Minibinder design against Chryseobacterium DinB

The target is the damage-inducible protein DinB from Chryseobacterium, or possibly one domain of it. The site is a mostly helical surface, flanked by loops, that mixes aliphatic and aromatic side chains with polar and charged groups.

Target sequence: METPLQLANRFREVYLNGEWVVYTNYKTQLSETGREVLIKKVEDLNTIESIAFHIHYYVHGVLNVLEGGTLDISDKYSFDFPPTKSGEEWKSFLTTFISDCEKFADIIEKMSDEDLDGDFSENRYGSKRKNINALIEHGYYHLGQIILIKKLIK

Starting minibinder, 89 residues: GKDYFDASELEALYLQVKMVIELNREEQKELKEEIFSIDLSGMDNNEKAKEKVKKIIKKEKDKIKGALKNFFGEKDAKEFEKLVELVLS

In silico complex, binder last:
């Protein structure tokens, strides 16, 4: 069984600090990509900015539950975000995104195995471990999507 | 410029398949063995690794789309299909 620290580090790898193969993770990709690329529309695909909002939506929603709140996310709103109006607004979002990811990993690391294997919300969504793993895999999918979109823009 | 050693493209394709493996482990045993045999660390062989990953995605496209739909909803599944059409065409 994966320990809380091992699970936290897998979350950190995809979101904050992964250097596996090509030194890529959300923090790196979103911090180092110019805003003109982040907001560029390719065909009918979502922009990189919109994908970042989408990923943050799920991270923030799960974080809220881990902090004792309710599960307030819904798939029908998971891309329902207005674009930022300036680079400063984007930087503010990115600061929040990174901070939420850091807090998320810190909370996971401090959990016991019993906490992780406990119910996520209302006996309807499986364990906390299951939902944290879903965030990791969903995170990998959209990280790959961002890299592919950047390739298409060039 | 050369087009075939884009490490970011290879990593992106690998990440698309990795998600399917982790979400459908029992039903994706063969896919897991295929993808985990790929050595992404060898820069001189990135083109071969890239083509192997592209083959897996073409072969397993409907399973990947299904996994996305089941775990993350219809919007993610439709986006994947469009990305595959644009990248692998």

All structures and binding effects described here come from computation, and none from experiment. Each round applies several binder changes to the working design, the best one so far, so an outcome belongs to the whole set.

1. Glu79→Thr with Leu86→Trp is predicted to weaken binding. In the starting binder, Glu79 hydrogen-bonds to target Asn46 and Gln145, while Leu86 rests against target Glu43, Leu45 and Leu152. Threonine may be too short for those bonds and tryptophan too bulky, but the variant cannot be placed reliably on the target.

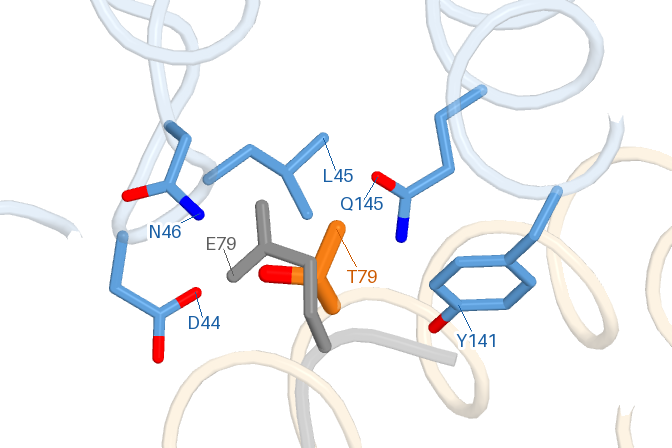
Glu79→Thr, with the old side chain in gray, the new one in orange and target residues, including Asn46 and Gln145, in blue. These views use one predicted model apiece and draw its polar contacts as dashes; a bond that most other predictions lack is treated as absent in the text.

2. Leu13→Tyr and Glu79→Asp give a poorer predicted binder. Binder Leu13 originally meets target Leu148, and the new contacts are uncertain. Aspartate keeps the charge at position 79 but is one carbon shorter, so reach may matter there. The starting design stays.

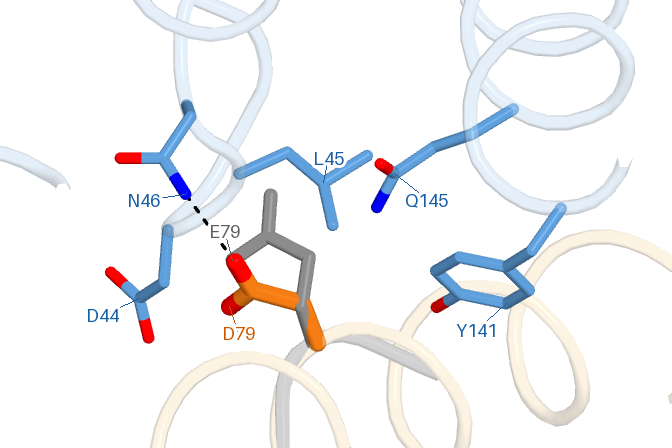
Glu79→Asp near target Leu45, Asn46 and Gln145.

3. Gln16→Met with Glu22→Asn is computed to be favorable, and both are carried forward. Binder residue 16 loses its hydrogen bond to the backbone of target Tyr141 but now lies against Gly144 as well as Tyr141, a surface that plausibly suits a flexible nonpolar chain. Binder Asn22 hydrogen-bonds to target Glu137, which the old glutamate, lacking any stable contact, may have repelled.

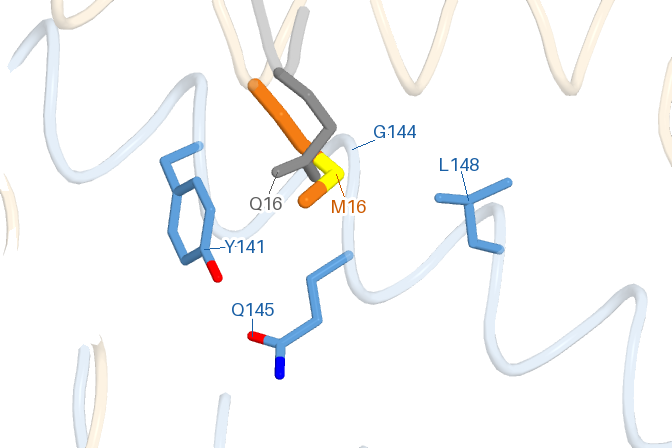
Gln16→Met beside target Tyr141, Gly144, Gln145 and Leu148.

4. Leu23→Lys and Glu79→Arg are predicted to weaken binding greatly. Binder Leu23 only grazes target Glu137, whereas Glu79 bonds to target Asn46 and Gln145. Arginine cannot accept hydrogen bonds as a carboxylate does, a possible cause, although no dependable bound arrangement emerges.

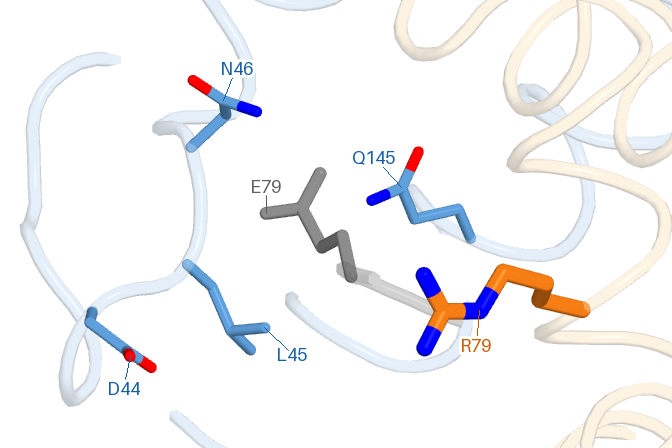
Glu79→Arg, overlaid on the earlier design's pose, near target Asn46 and Gln145.

5. The variant with Glu9→Asp, Ala12→Gly and Glu79→Arg underperforms in silico. In the working design, Glu9 touches target Lys151, and Ala12 fits against target Gly144, Ile147 and Leu148. The variant's placement is uncertain, but losing the binder's Glu79 hydrogen bonds is again a plausible cost.

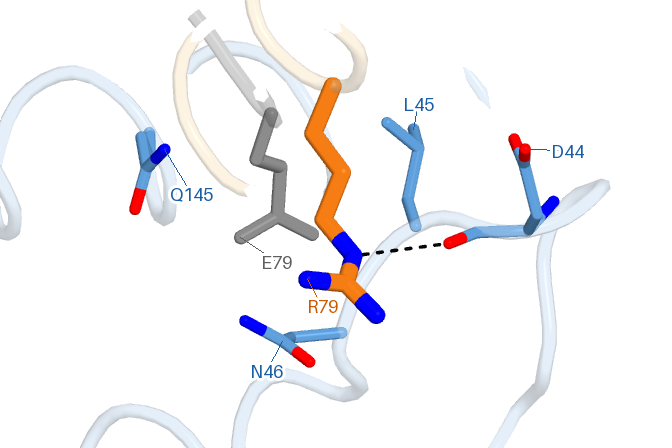
Glu79→Arg with target Asp44, Leu45, Asn46 and Gln145.

6. Leu23→Gly, Phe72→Tyr and Leu83→Lys make a much poorer predicted binder. Beforehand, binder Phe72 contacts target His138, and binder Leu83 contacts target Gln145 and Leu148. Burying a hydroxyl or a charge there could be costly, though there is no trustworthy model of the new complex.

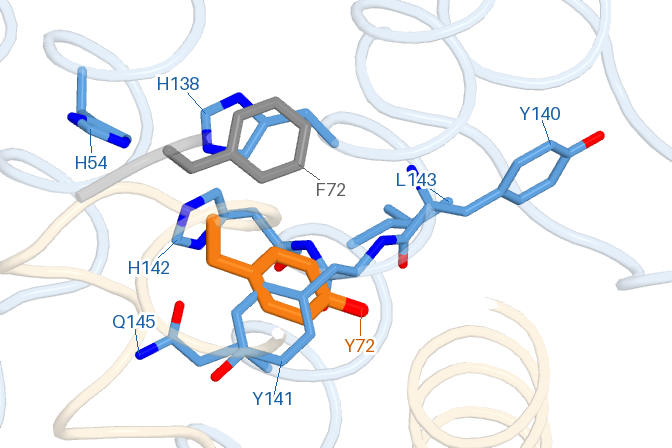
Phe72→Tyr, superimposed on the earlier design's pose, near target His138, Tyr141 and His142.

7. Lys18→Arg with Met19→Gly is predicted to strengthen binding, and the pair joins the working design. Where binder Lys18 only brushes target Glu137 and Tyr140, arginine forms a salt bridge with the first and leans on the second. Binder Gly19 gives up most of methionine's contact with Glu137, perhaps making room for arginine's broad charged end.

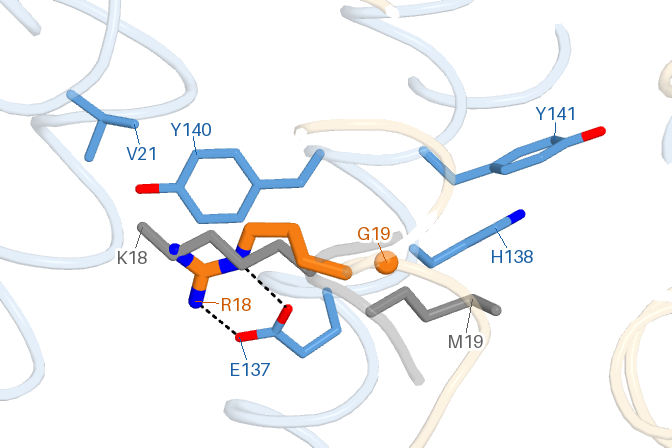
Lys18→Arg and Met19→Gly near target Glu137, Tyr140 and Tyr141.

8. Ala12→Gly with Lys65→Val leaves predicted binding about the same and is not adopted. Without its methyl group, binder residue 12 only skims target Gly144, Ile147 and Leu148, while residue 65 makes no lasting contact in either form. The alanine's packing thus appears dispensable.

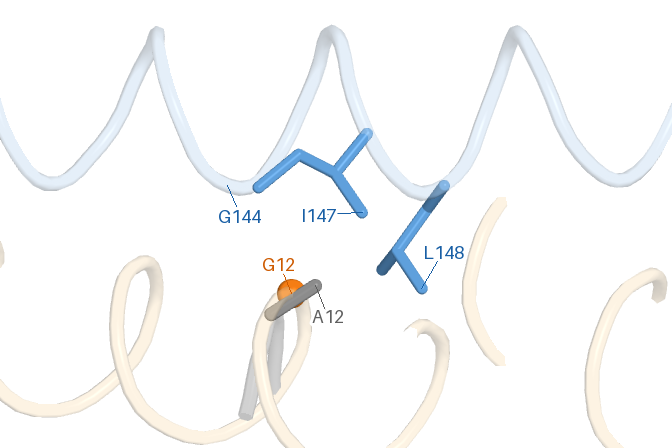
Ala12→Gly opposite target Gly144, Ile147 and Leu148.

9. The combination of Glu9→Ile, Ala12→Gly and Lys75→Glu outperforms the working design in silico and replaces it. Binder Ile9 meets target Leu148 and Lys151 as glutamate did, but may better match their hydrocarbon portions. Binder Glu75 gains light contact with target Asn46 and Phe79. Gly12 also appears in the neutral round 8, so the gain probably involves the other changes.

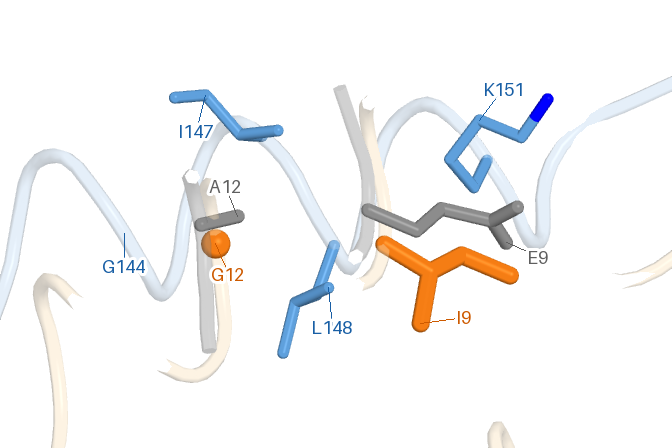
Ala12→Gly and Glu9→Ile beside target Gly144, Ile147, Leu148 and Lys151.

10. Leu15→Ser, Lys82→Glu and Leu83→Arg are computed to be strongly unfavorable. Binder Leu15 nestles among target Val22, Tyr140, Leu143 and Gly144; serine keeps Val22 and bonds to the Tyr140 backbone but loses the rest. Binder Glu82 forfeits lysine's salt bridge to target Glu43, and Arg83 brings charge against target Leu45 and Ile149. New hydrogen bonds apparently fail to compensate.

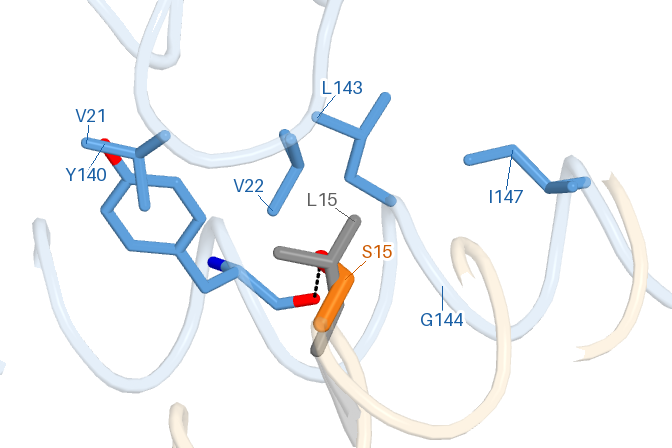
Leu15→Ser among target Val22, Tyr140, Leu143 and Gly144.

11. Leu13→Tyr with Asp76→Phe is predicted to weaken binding. Binder Tyr13 retains little of leucine's contact with target Leu148. Binder Phe76 reaches target Phe79, Tyr141 and His142, but the backbone hydrogen bond from position 76 to Tyr141 disappears. This partly polar site may suit a small acid better than a ring.

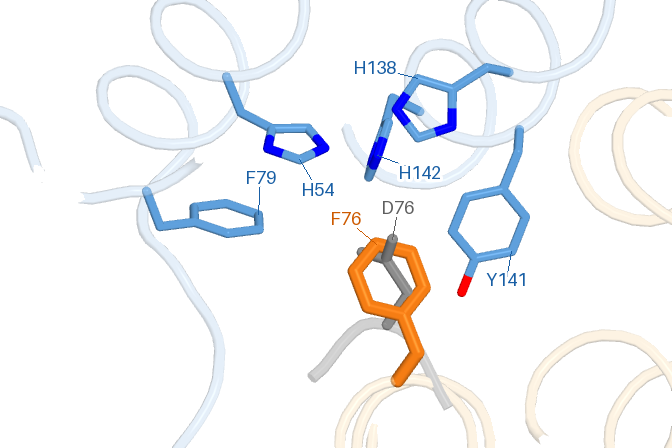
Asp76→Phe near target Phe79, Tyr141 and His142.

12. Asp6→Tyr, Ser8→Gln and Leu15→Ile yield a far poorer predicted binder. Binder Asp6's salt bridge to target Lys151 is lost, although Gln8 hydrogen-bonds to that lysine. Binder Ile15 keeps leucine's partners, while Arg18 loses its bridge to target Glu137. Lost charge pairing may contribute, as may isoleucine's lower preference for helices.

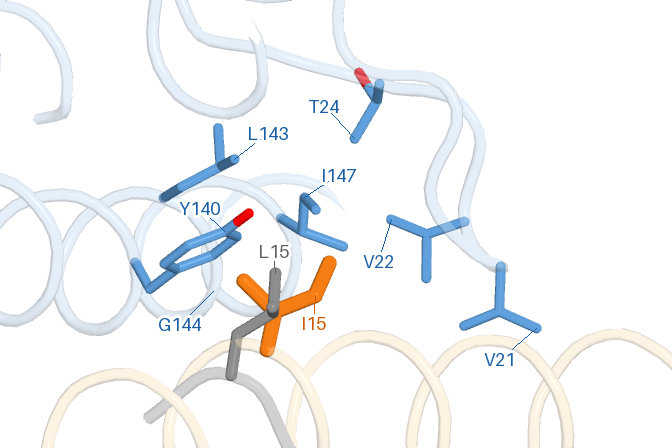
Leu15→Ile with target Val22, Tyr140, Leu143 and Gly144.

13. With Val20→Ile and Leu83→Ile, the design underperforms in silico. Binder residue 20 still touches target Tyr141. Binder Ile83 holds on to target Leu45, Gln145 and Leu148 but misses Ile149, which suggests that shape matters here alongside hydrophobicity.

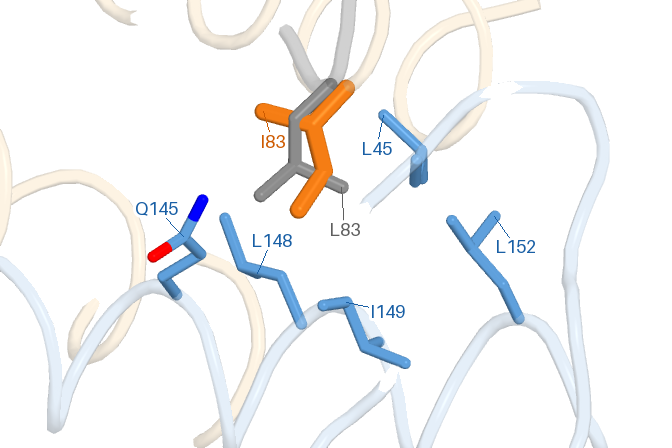
Leu83→Ile among target Leu45, Gln145, Leu148 and Ile149.

14. Leu13→Val, Glu75→Trp and Val87→Tyr are together computed to be unfavorable. Binder Trp75 gains target His138 and Tyr141, and Tyr87 adds hydrogen bonds to the backbone of target Leu148 and Leu152. Meanwhile, binder Val13 withdraws from Leu148 and binder Phe72 loses Tyr141. These mixed shifts do not clearly explain the result.

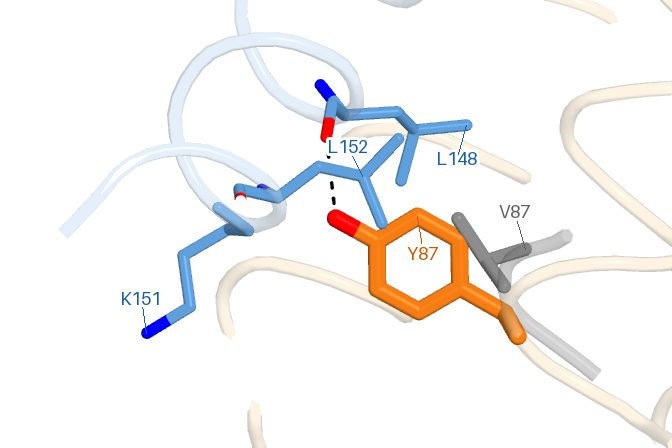
Val87→Tyr beside target Leu148, Lys151 and Leu152.

15. Leu15→Trp and Arg18→Val produce a poorer predicted binder. Of leucine's target partners, Trp15 keeps only Tyr140, perhaps because it is too large for the niche. Binder Val18 loses arginine's contacts with target Val21, Glu137 and Tyr140.

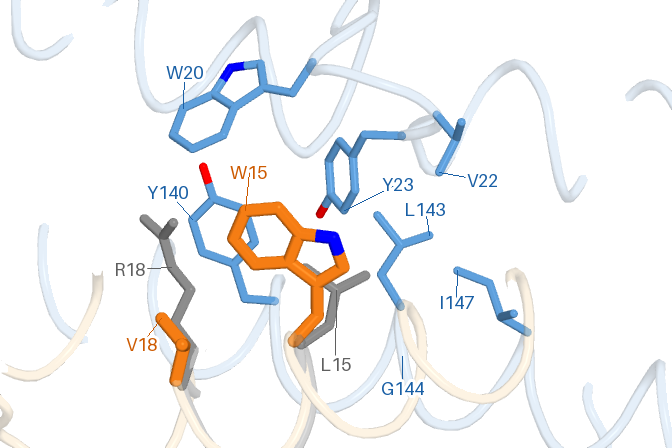
Leu15→Trp and Arg18→Val near target Val22, Tyr140 and Leu143.

16. Asp76→Glu with Lys82→Phe is predicted to weaken binding sharply. Binder Glu76 loses the backbone hydrogen bond to target Tyr141 and makes only glancing contacts with the surrounding rings, as if too long to settle. Binder Phe82 still lies against target Glu43 and Leu45 but cannot form lysine's salt bridge.

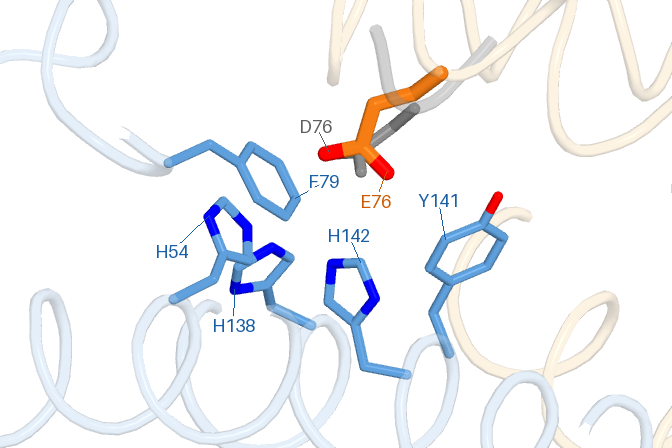
Asp76→Glu among target His54, Phe79, His138, Tyr141 and His142.

17. The pair Lys2→Gln and Arg18→Val underperforms in silico. Binder residue 2 loses only a faint contact with target Lys154, whereas residue 18 again lets go of target Val21, Glu137 and Tyr140. The short valine is the likelier cause, though it is never tested alone.

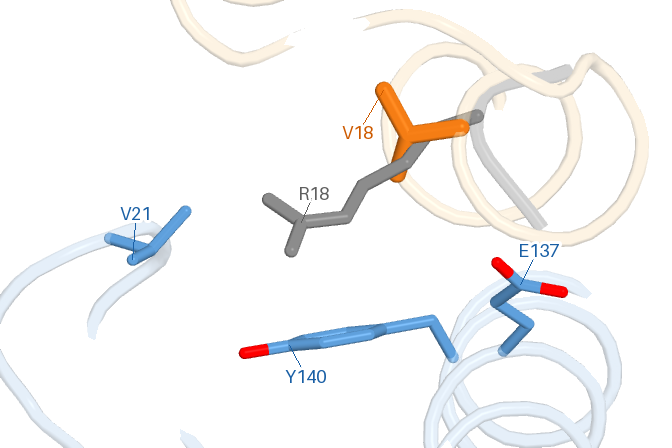
Arg18→Val with target Val21, Glu137 and Tyr140.

18. Lys2→Phe, Phe5→Leu and Leu40→Tyr are predicted to strengthen binding, and all are kept. In place of lysine's faint contact, binder Phe2 covers target Leu148, Lys151 and Leu152, and neighboring Asp3 gains a salt bridge to target Lys154. Binder residues 5 and 40 have no consistent target contact before or after. The added packing and charge pairing plausibly outweigh the losses, which include binder Leu13's contact with Leu148 and Arg18's bridge to target Glu137.

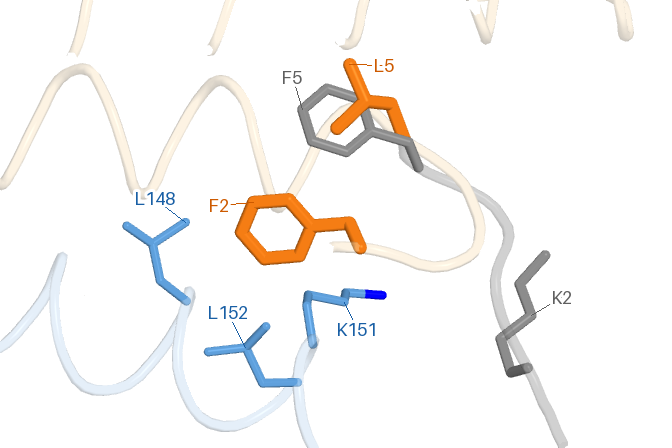
Lys2→Phe and Phe5→Leu, with the old binder laid onto the new pose, near target Leu148, Lys151 and Leu152.

The best design overall comes from round 18 and also carries the changes from rounds 3, 7 and 9. It is a far better predicted binder than the start, with a confidently modelled interface.

Final sequence: GFDYLDASILEGLYLMVRGVINLNREEQKELKEEIFSIDYSGMDNNEKAKEKVKKIIKKEKDKIKGALKNFFGEEDAKEFEKLVELVLS

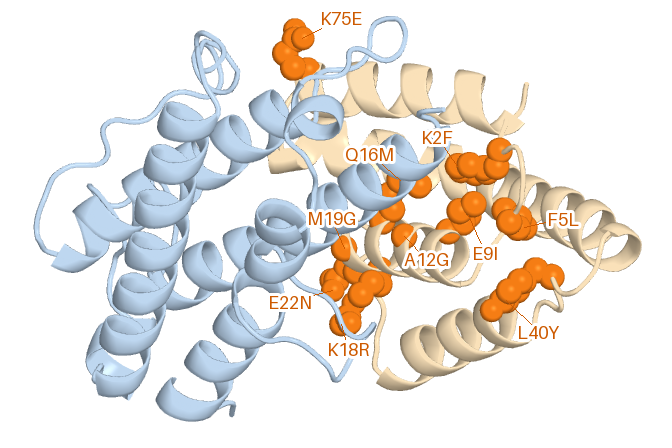
The final complex, with the target in pale blue, the binder in pale orange and side chains that differ from the start as orange spheres.

The predictions favor well-fitted nonpolar side chains along the target helix from Tyr140 to Leu152, although each preference is inferred from grouped changes. On the binder, that means an aromatic ring at position 2 and an aliphatic chain at 9 against target Leu148 and Lys151, methionine at 16 against target Tyr141, and leucines at 15 and 83 against target Val22 and Leu45, respectively. Binder Phe72 and Leu86 extend this packing.

Around that core, the favored binder residues are polar: Asp3 and Asp6 for target Lys154 and Lys151, Asp76 for target His138 and His142, Glu79 for target Asn46, Lys82 for the target's acidic Glu43–Asp44 loop, and a long Arg18 reaching target Tyr140. The predictions argue against shortening binder residues 18 or 79, reversing the charge at 79, enlarging 76, removing the existing charges at 6 or 82, and putting a positive charge at 83. They also favor keeping leucine at 15 and 83, where even isoleucine appears only in poorer predicted binders.